Target, a bacterial VOC family protein: MTEKERITGFGGFFFRARDAAKLAAWYDENFGIDPVPSDYDTEPWHQNEGPTVFAPFNEDTAYFGDDKSKSFMLNFRVASLEKMVAQLRGNGNEVTIDPDNPHPNGSFARVYDPEGNPVELWEPQHNRD

Starting design, a 67-residue minibinder: QSPFGDFSPWQLAQAKKILRKLGRRNGLLAEVEASLAEFDASGDTSRKAMARVYRKYLKAKEELRRR

Computed backbone of the complex, before any changes:
Amino acid sequence: MTEKERITGFGGFFFRARDAAKLAAWYDENFGIDPVPSDYDTEPWHQNEGPTVFAPFNEDTAYFGDDKSKSFMLNFRVASLEKMVAQLRGNGNEVTIDPDNPHPNGSFARVYDPEGNPVELWEPQHNRD
Amino acid sequence: QSPFGDFSPWQLAQAKKILRKLGRRNGLLAEVEASLAEFDASGDTSRKAMARVYRKYLKAKEELRRR
Repeated sequence: MTEKERITGFGGFFFRARDAAKLAAWYDENFGIDPVPSDYDTEPWHQNEGPTVFAPFNEDTAYFGDDKSKSFMLNFRVASLEKMVAQLRGNGNEVTIDPDNPHPNGSFARVYDPEGNPVELWEPQHNRD
Repeated sequence: QSPFGDFSPWQLAQAKKILRKLGRRNGLLAEVEASLAEFDASGDTSRKAMARVYRKYLKAKEELRRR
């Protein structure tokens, strides 16, 4: 058998924005995701190691919210969902916490960026060993 | 119904895998498998149904810890 070549990881998420600079600033302020550097001497944002889920959903899913034009949802790992939700709310964002938290795979919350893109926050299950 | 919708098949499989891992580590695999069999048989694949399975595991773990 020929050995299959494999992807080694995500190198980036690229998406359209009505105001890209403003949207990048929102992600930095609320999640600490550094904007793309303006020069080659500055390193791009480095994520911490952790589990990643790649999952297509059926086109009729409601999981991404009511706006069907939103074809994807970003899911970010967080160390503390409670602290991240407090931070987002302190900056004026409306955040919905899953009323059924916790689940075996962790805890979840939902926020929308200023352009209506759905973002899910995921605190993976680590403390139950 | 959860306002977050249902887990995808992938998330549900991950939840089951993690729960089995926890059951093995804590000597509760048989209890976890029984609960997952009931979950599968129920036909209810909602996030709330899986949360009930997990809470049952947590209660069993707490009872075992008290021994």

The site is mostly loops, including the target's V53 to Y63, T96 to N105 and Q125 to D129, with F108, A109, R110 and E120 on strands. The binder faces it with an N-terminal loop and helices 1 and 3. All structures and binding effects here are computed predictions, not measurements. Each variant makes substitutions in the parent, the best binder so far, and is compared with it.

Problem: What does A15D do in helix 1?

Solution: Predicted affinity rises, and A15D is kept. Alanine only rests against the target's P104. Aspartate preserves that contact and adds a hydrogen bond to the backbone of target N105, the likely source of the gain.

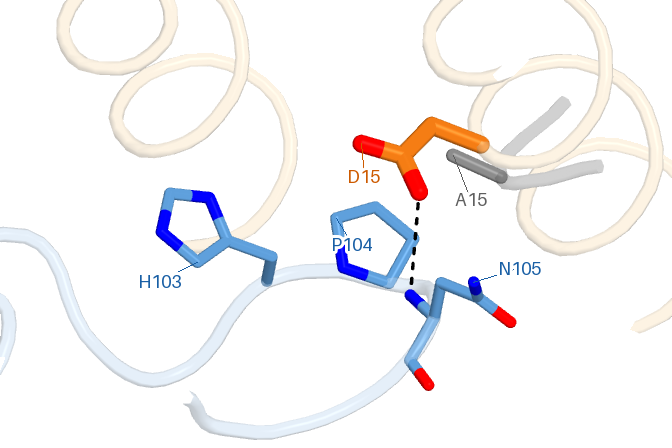
A15D beside target H103, P104 and N105, with the old side chain gray, the new one orange and target residues blue. Throughout, dashed lines are the polar contacts of just the one model drawn; the text goes by what most predictions agree on, which may be fewer bonds.

Problem: How does F4E fare in the N-terminal loop?

Solution: The modelled interface deteriorates. F4 lies across the target's T96 to P99, A109 and R110, whereas the variant cannot be placed reliably. A carboxylate probably suits this patch poorly, since it removes hydrophobic surface and brings negative charge near target D98.

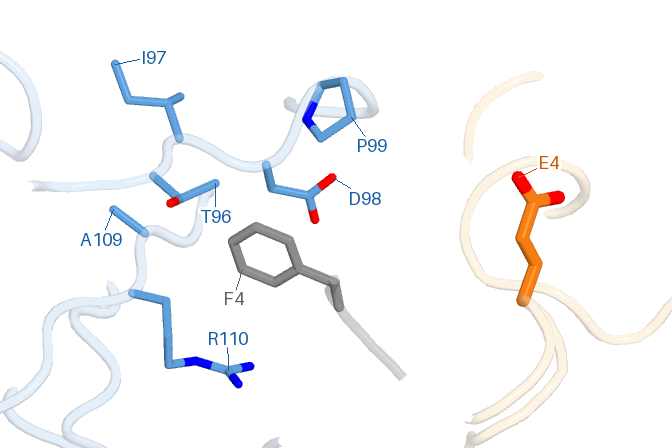
F4E, laid onto the parent's pose, with target T96 to P99, A109 and R110.

Problem: What follows from F7L, in the same loop?

Solution: Predicted affinity falls. F7 sits against the target's Y63 and H103, and with leucine the binding pose becomes uncertain. These two rings may need a broad, flat partner.

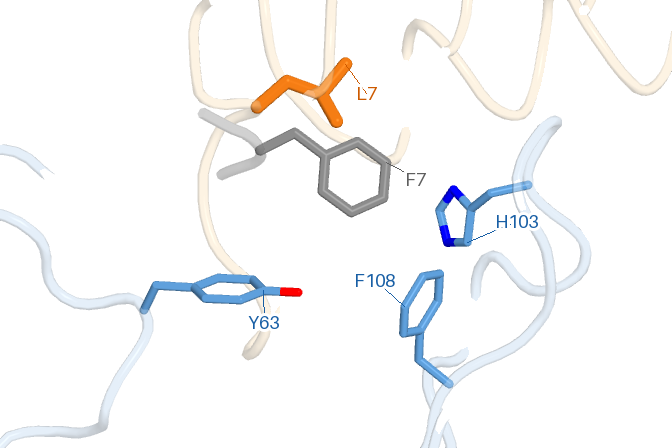
F7L with target Y63, H103 and F108.

Problem: What happens with S8E, just before helix 1?

Solution: The modelled interface improves, and S8E joins the parent. Glutamate touches the target's F57 as serine does, but the binder's W10 now also meets target A55 and F57. The longer side chain may help seat this end of the helix.

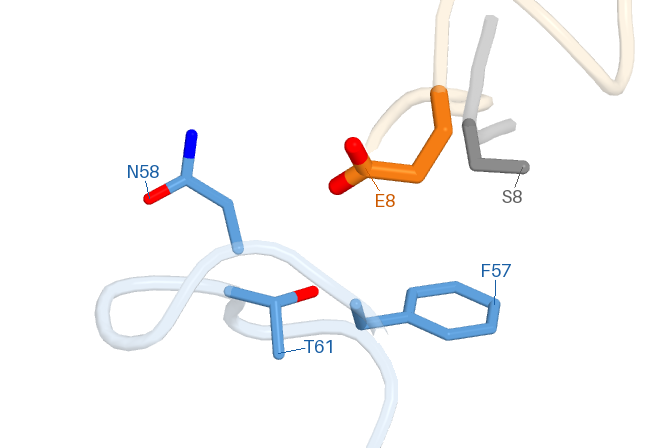
S8E with target F57, N58 and T61.

Problem: How does E8Q+K21M compare?

Solution: Predicted affinity falls. Q8 still lies against target F57, while position 21 trades a glancing contact with target R128 for one with N127. Two charges disappear together, and the contacts do not reveal which matters.

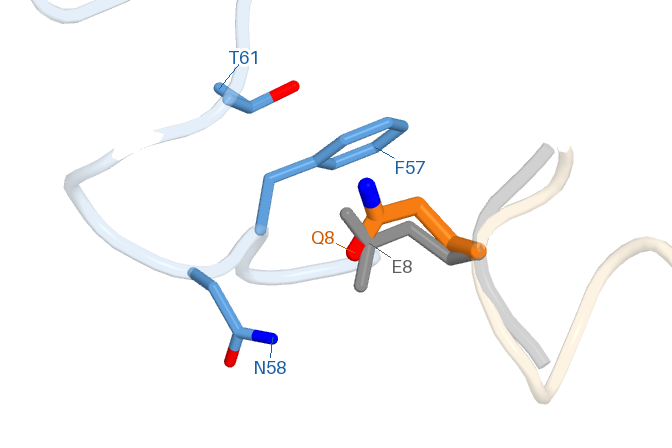
E8Q with target F57, N58 and T61.

Problem: What comes of F7S+I18S, in the loop and helix 1?

Solution: The modelled interface deteriorates sharply, leaving no dependable pose. In the parent, F7 meets target Y63 and H103, and I18 covers target P104 and N105. Small polar serines presumably cannot replace so much hydrophobic surface, though their separate costs are unknown.

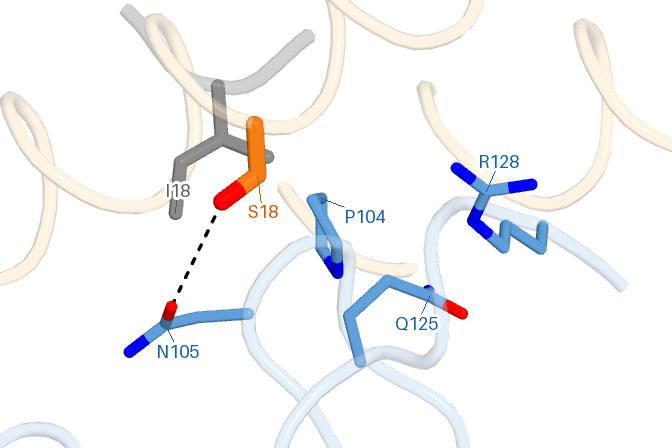
I18S with target P104, N105, Q125 and R128.

Problem: What does D15N+R47S do across helices 1 and 3?

Solution: Predicted affinity falls. N15 retains the contact with target P104 and the bond to the N105 backbone. S47 loses arginine's salt bridge to target D98 and only grazes D100 and H103. The lost bridge is a plausible cause, but neutralizing position 15 could also contribute.

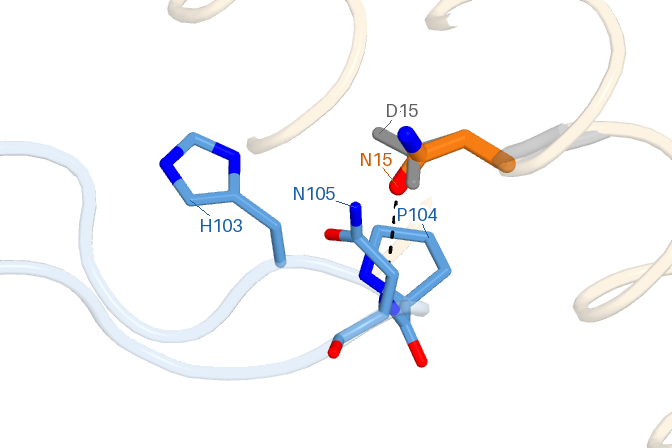
D15N with target H103, P104 and N105.

Problem: What about R47L alone?

Solution: Predicted affinity falls steeply, and the pose is no longer well defined. Leucine cannot reproduce R47's salt bridge to target D98. This single substitution suggests that the acidic loop needs a positively charged partner here.

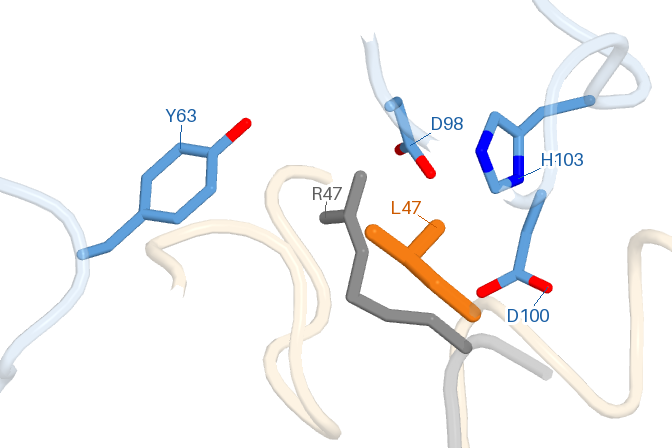
R47L with target Y63, D98, D100 and H103.

Problem: How does the loop respond to F4M?

Solution: The modelled interface improves, so F4M is carried forward. Methionine gives up phenylalanine's contacts with target T96, I97 and P99, keeps D98 and F108 to R110, and gains a backbone hydrogen bond to R110. The binder's P3 now reaches target P99, and its R47 bonds to target Y63. A flexible hydrophobic side chain may let the loop settle against the strand.

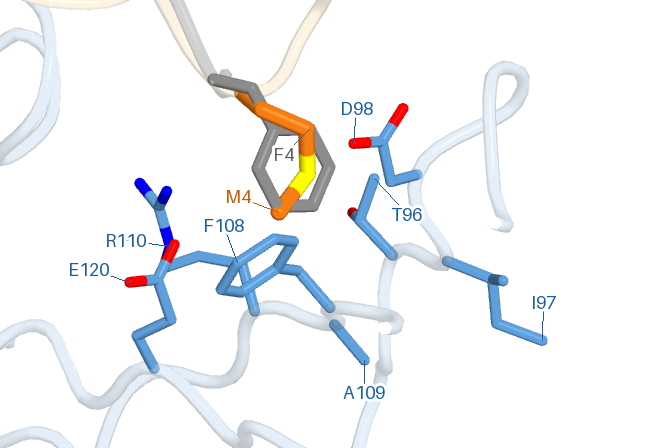
F4M with target T96 to D98, F108 to R110 and E120.

Problem: What is the effect of R55L in helix 3?

Solution: Predicted affinity is about unchanged, and the parent stays. R55 hydrogen-bonds to the backbone of target D100 and N101, while leucine makes no lasting contact. Those bonds apparently add little, perhaps because water serves that backbone equally well.

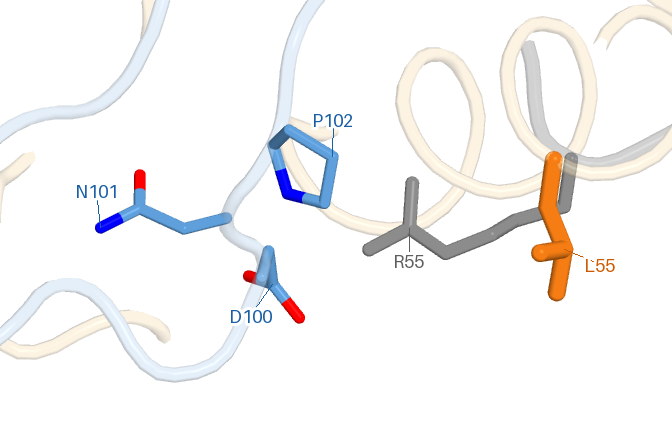
R55L with target D100, N101 and P102.

Problem: Where does D15V lead?

Solution: The modelled interface deteriorates. Valine still touches target P104, but its side chain cannot hydrogen-bond to the N105 backbone. Hydrophobic contact seems an inadequate replacement for that bond.

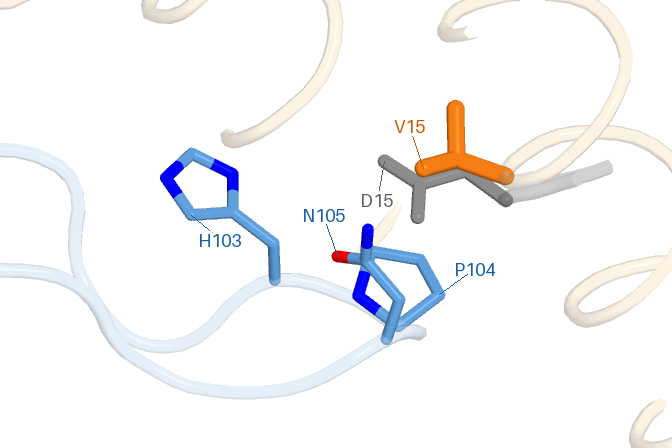
D15V with target H103, P104 and N105.

Problem: What happens when E8D shortens the side chain by one carbon?

Solution: Predicted affinity falls by a wide margin. In the current parent, E8 both contacts target F57 and hydrogen-bonds to N58. Aspartate keeps only the F57 contact, and the binder's M4 loses its backbone bond to target R110. The charge is the same, so reach probably matters.

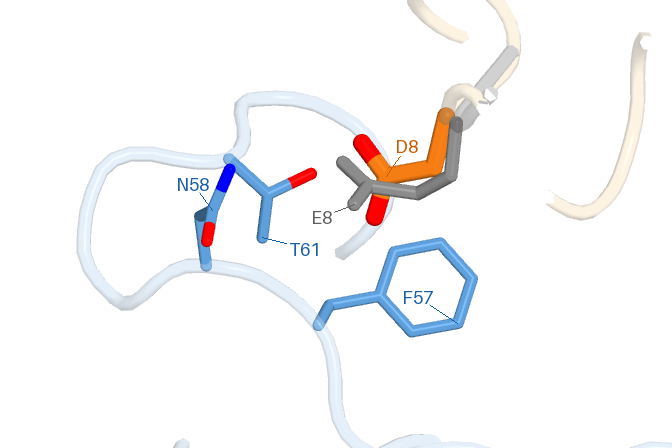
E8D with target F57, N58 and T61.

Problem: What does K48H do in helix 3?

Solution: The modelled interface holds level, and the parent stays. Histidine still contacts target D100, with a hydrogen bond replacing lysine's salt bridge. Helix 1 gains contacts with target N127 to D129, while binder R47 loses its bond to target Y63. These changes may offset one another.

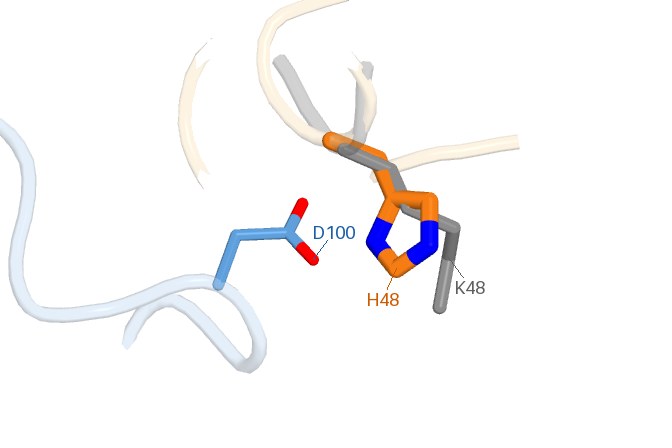
K48H with target D100.

Problem: How does M4L compare?

Solution: Predicted affinity holds steady, and M4 is retained. Leucine makes the same contacts with target D98 and F108 to R110, including the backbone bond. The binder's F7 gains target F108, while its R47 approaches the like-charged target R110. Either aliphatic side chain appears to fit.

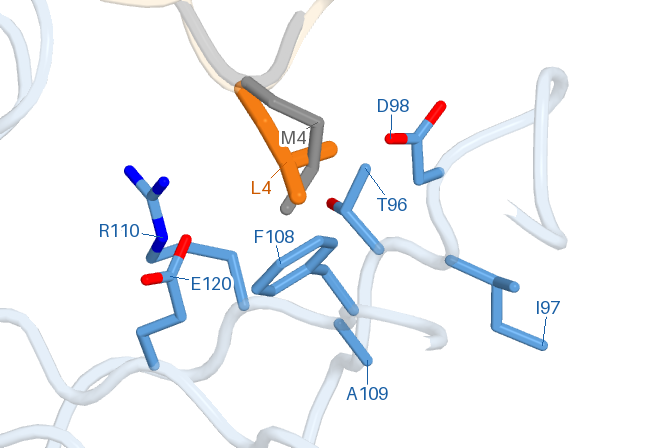
M4L with target T96 to D98, F108 to R110 and E120.

Problem: What does F7L do now that the parent carries E8 and M4?

Solution: The modelled interface deteriorates severely. F7 lies against target H103, but leucine finds no stable contact. The bonds from binder M4 to target R110 and binder D15 to target N105 also vanish, suggesting that the ring positions both loop and helix.

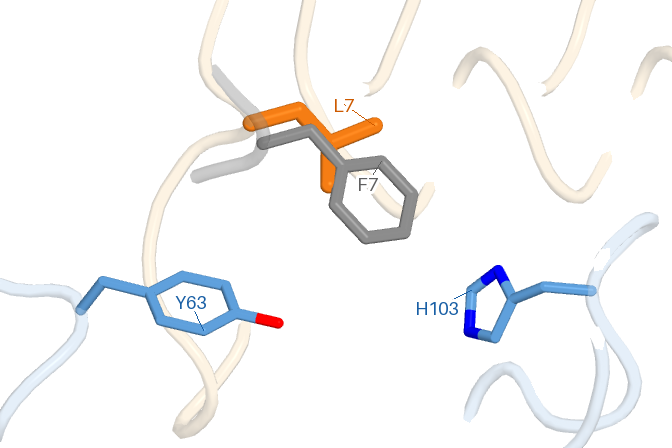
F7L with target Y63 and H103.

Problem: What results from D6E+M50S, in the loop and helix 3?

Solution: Predicted affinity rises, and both substitutions are kept. Position 6 only brushes target Y63 before and after, and neither residue at 50 steadily touches the target. Elsewhere, binder I18 gains target R128 and binder L22 gains target N127. The effect may be indirect, and neither substitution can be credited alone.

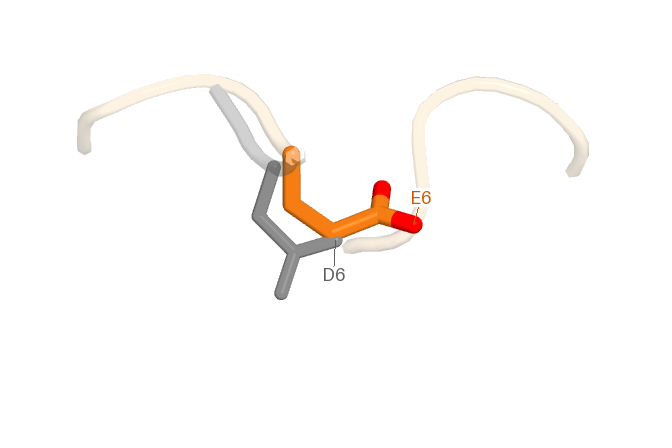
D6E, with no target residue close enough to be drawn.

Problem: What happens when E8S restores the starting serine?

Solution: The modelled interface deteriorates greatly. Serine keeps the contact with target F57 but loses the bond to N58. Far along helix 1, the binder's I18, L22 and R25 lose contacts with target N127 and R128, so glutamate may steady the whole helix.

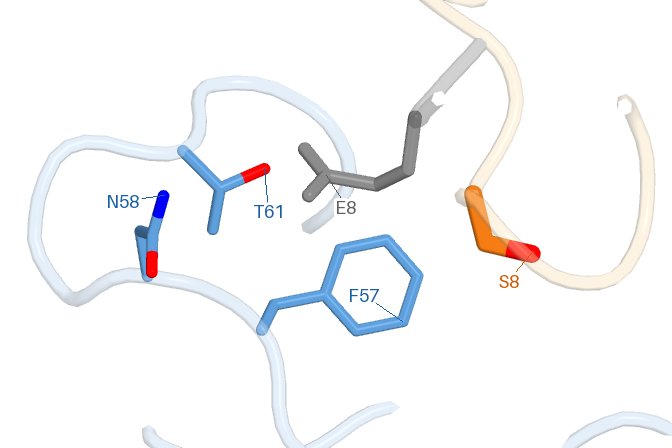
E8S with target F57, N58 and T61.

Problem: And what of E8S+D15S?

Solution: Predicted affinity falls sharply. S8 again lacks the bond to target N58, although S15 touches target P104 and bonds to N105. The binder's Y54 gains a bond to target Q125, but its I18, L22 and R47 lose contacts. Since E8S alone is so costly, the role of D15S remains unclear.

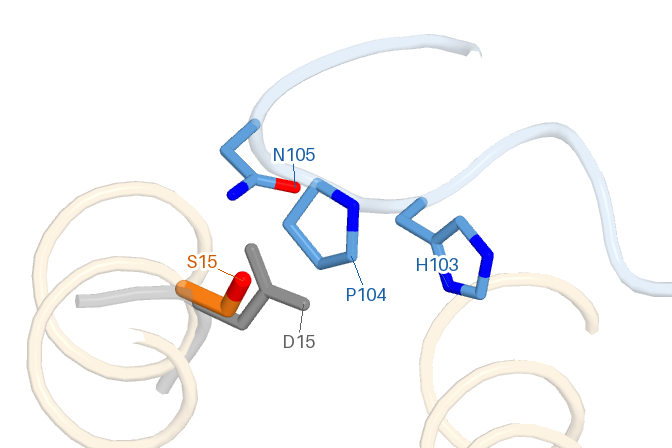
D15S with target H103, P104 and N105.

Problem: What does D15A do in the current parent?

Solution: The modelled interface deteriorates. Alanine keeps the contact with target P104 but loses the N105 backbone bond, and binder L22 leaves target N127. A new bond from binder Y54 to target Q125 apparently does not compensate.

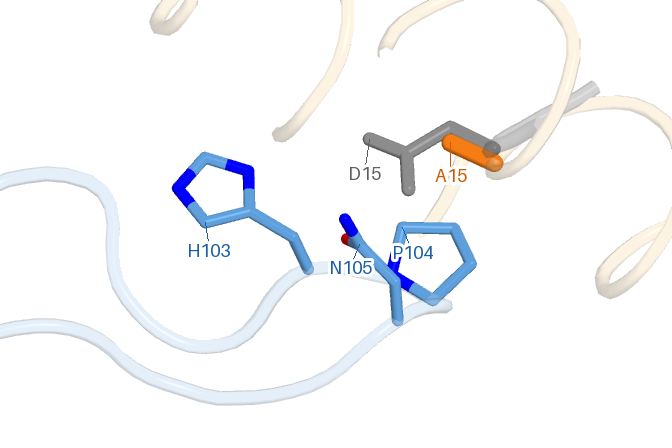
D15A with target H103, P104 and N105.

The best design carries F4M+D6E+S8E+D15 in place of the starting residues, together with M50S, where D15 comes from A15D. Its predicted affinity is far above that of the starting design, and its interface is modelled with confidence.

Final sequence: QSPMGEFEPWQLAQDKKILRKLGRRNGLLAEVEASLAEFDASGDTSRKASARVYRKYLKAKEELRRR

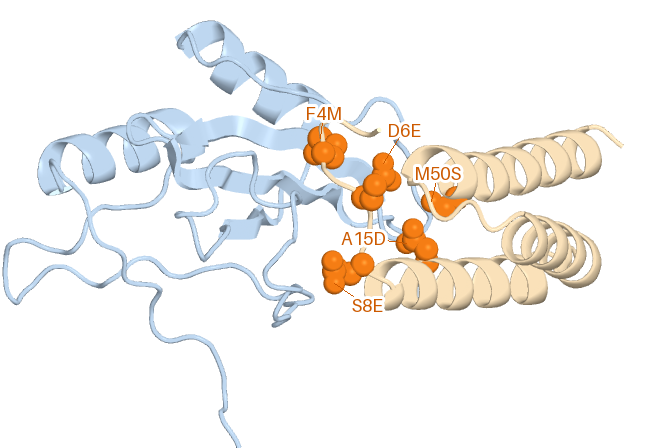
The final complex, with the target pale blue, the binder pale orange and side chains that differ from the start as orange spheres.

The predictions favor a binder with methionine or leucine at position 4, against the target's F108 to R110, and phenylalanine at 7, against target H103. They favor glutamate at 8, long enough to reach target N58, aspartate at 15 for the target's N105 backbone, and arginine at 47 for target D98. The binder's W10, I18 and Y54 supply further packing around target F57 and P104, though none is tested alone. E6 and S50 are favored as a pair, while positions 48 and 55 tolerate the substitutions tried.

The modelled interface suffers from glutamate at 4, loss of the ring at 7, a short side chain at 8, a nonpolar one at 15, or loss of the positive charge at 47.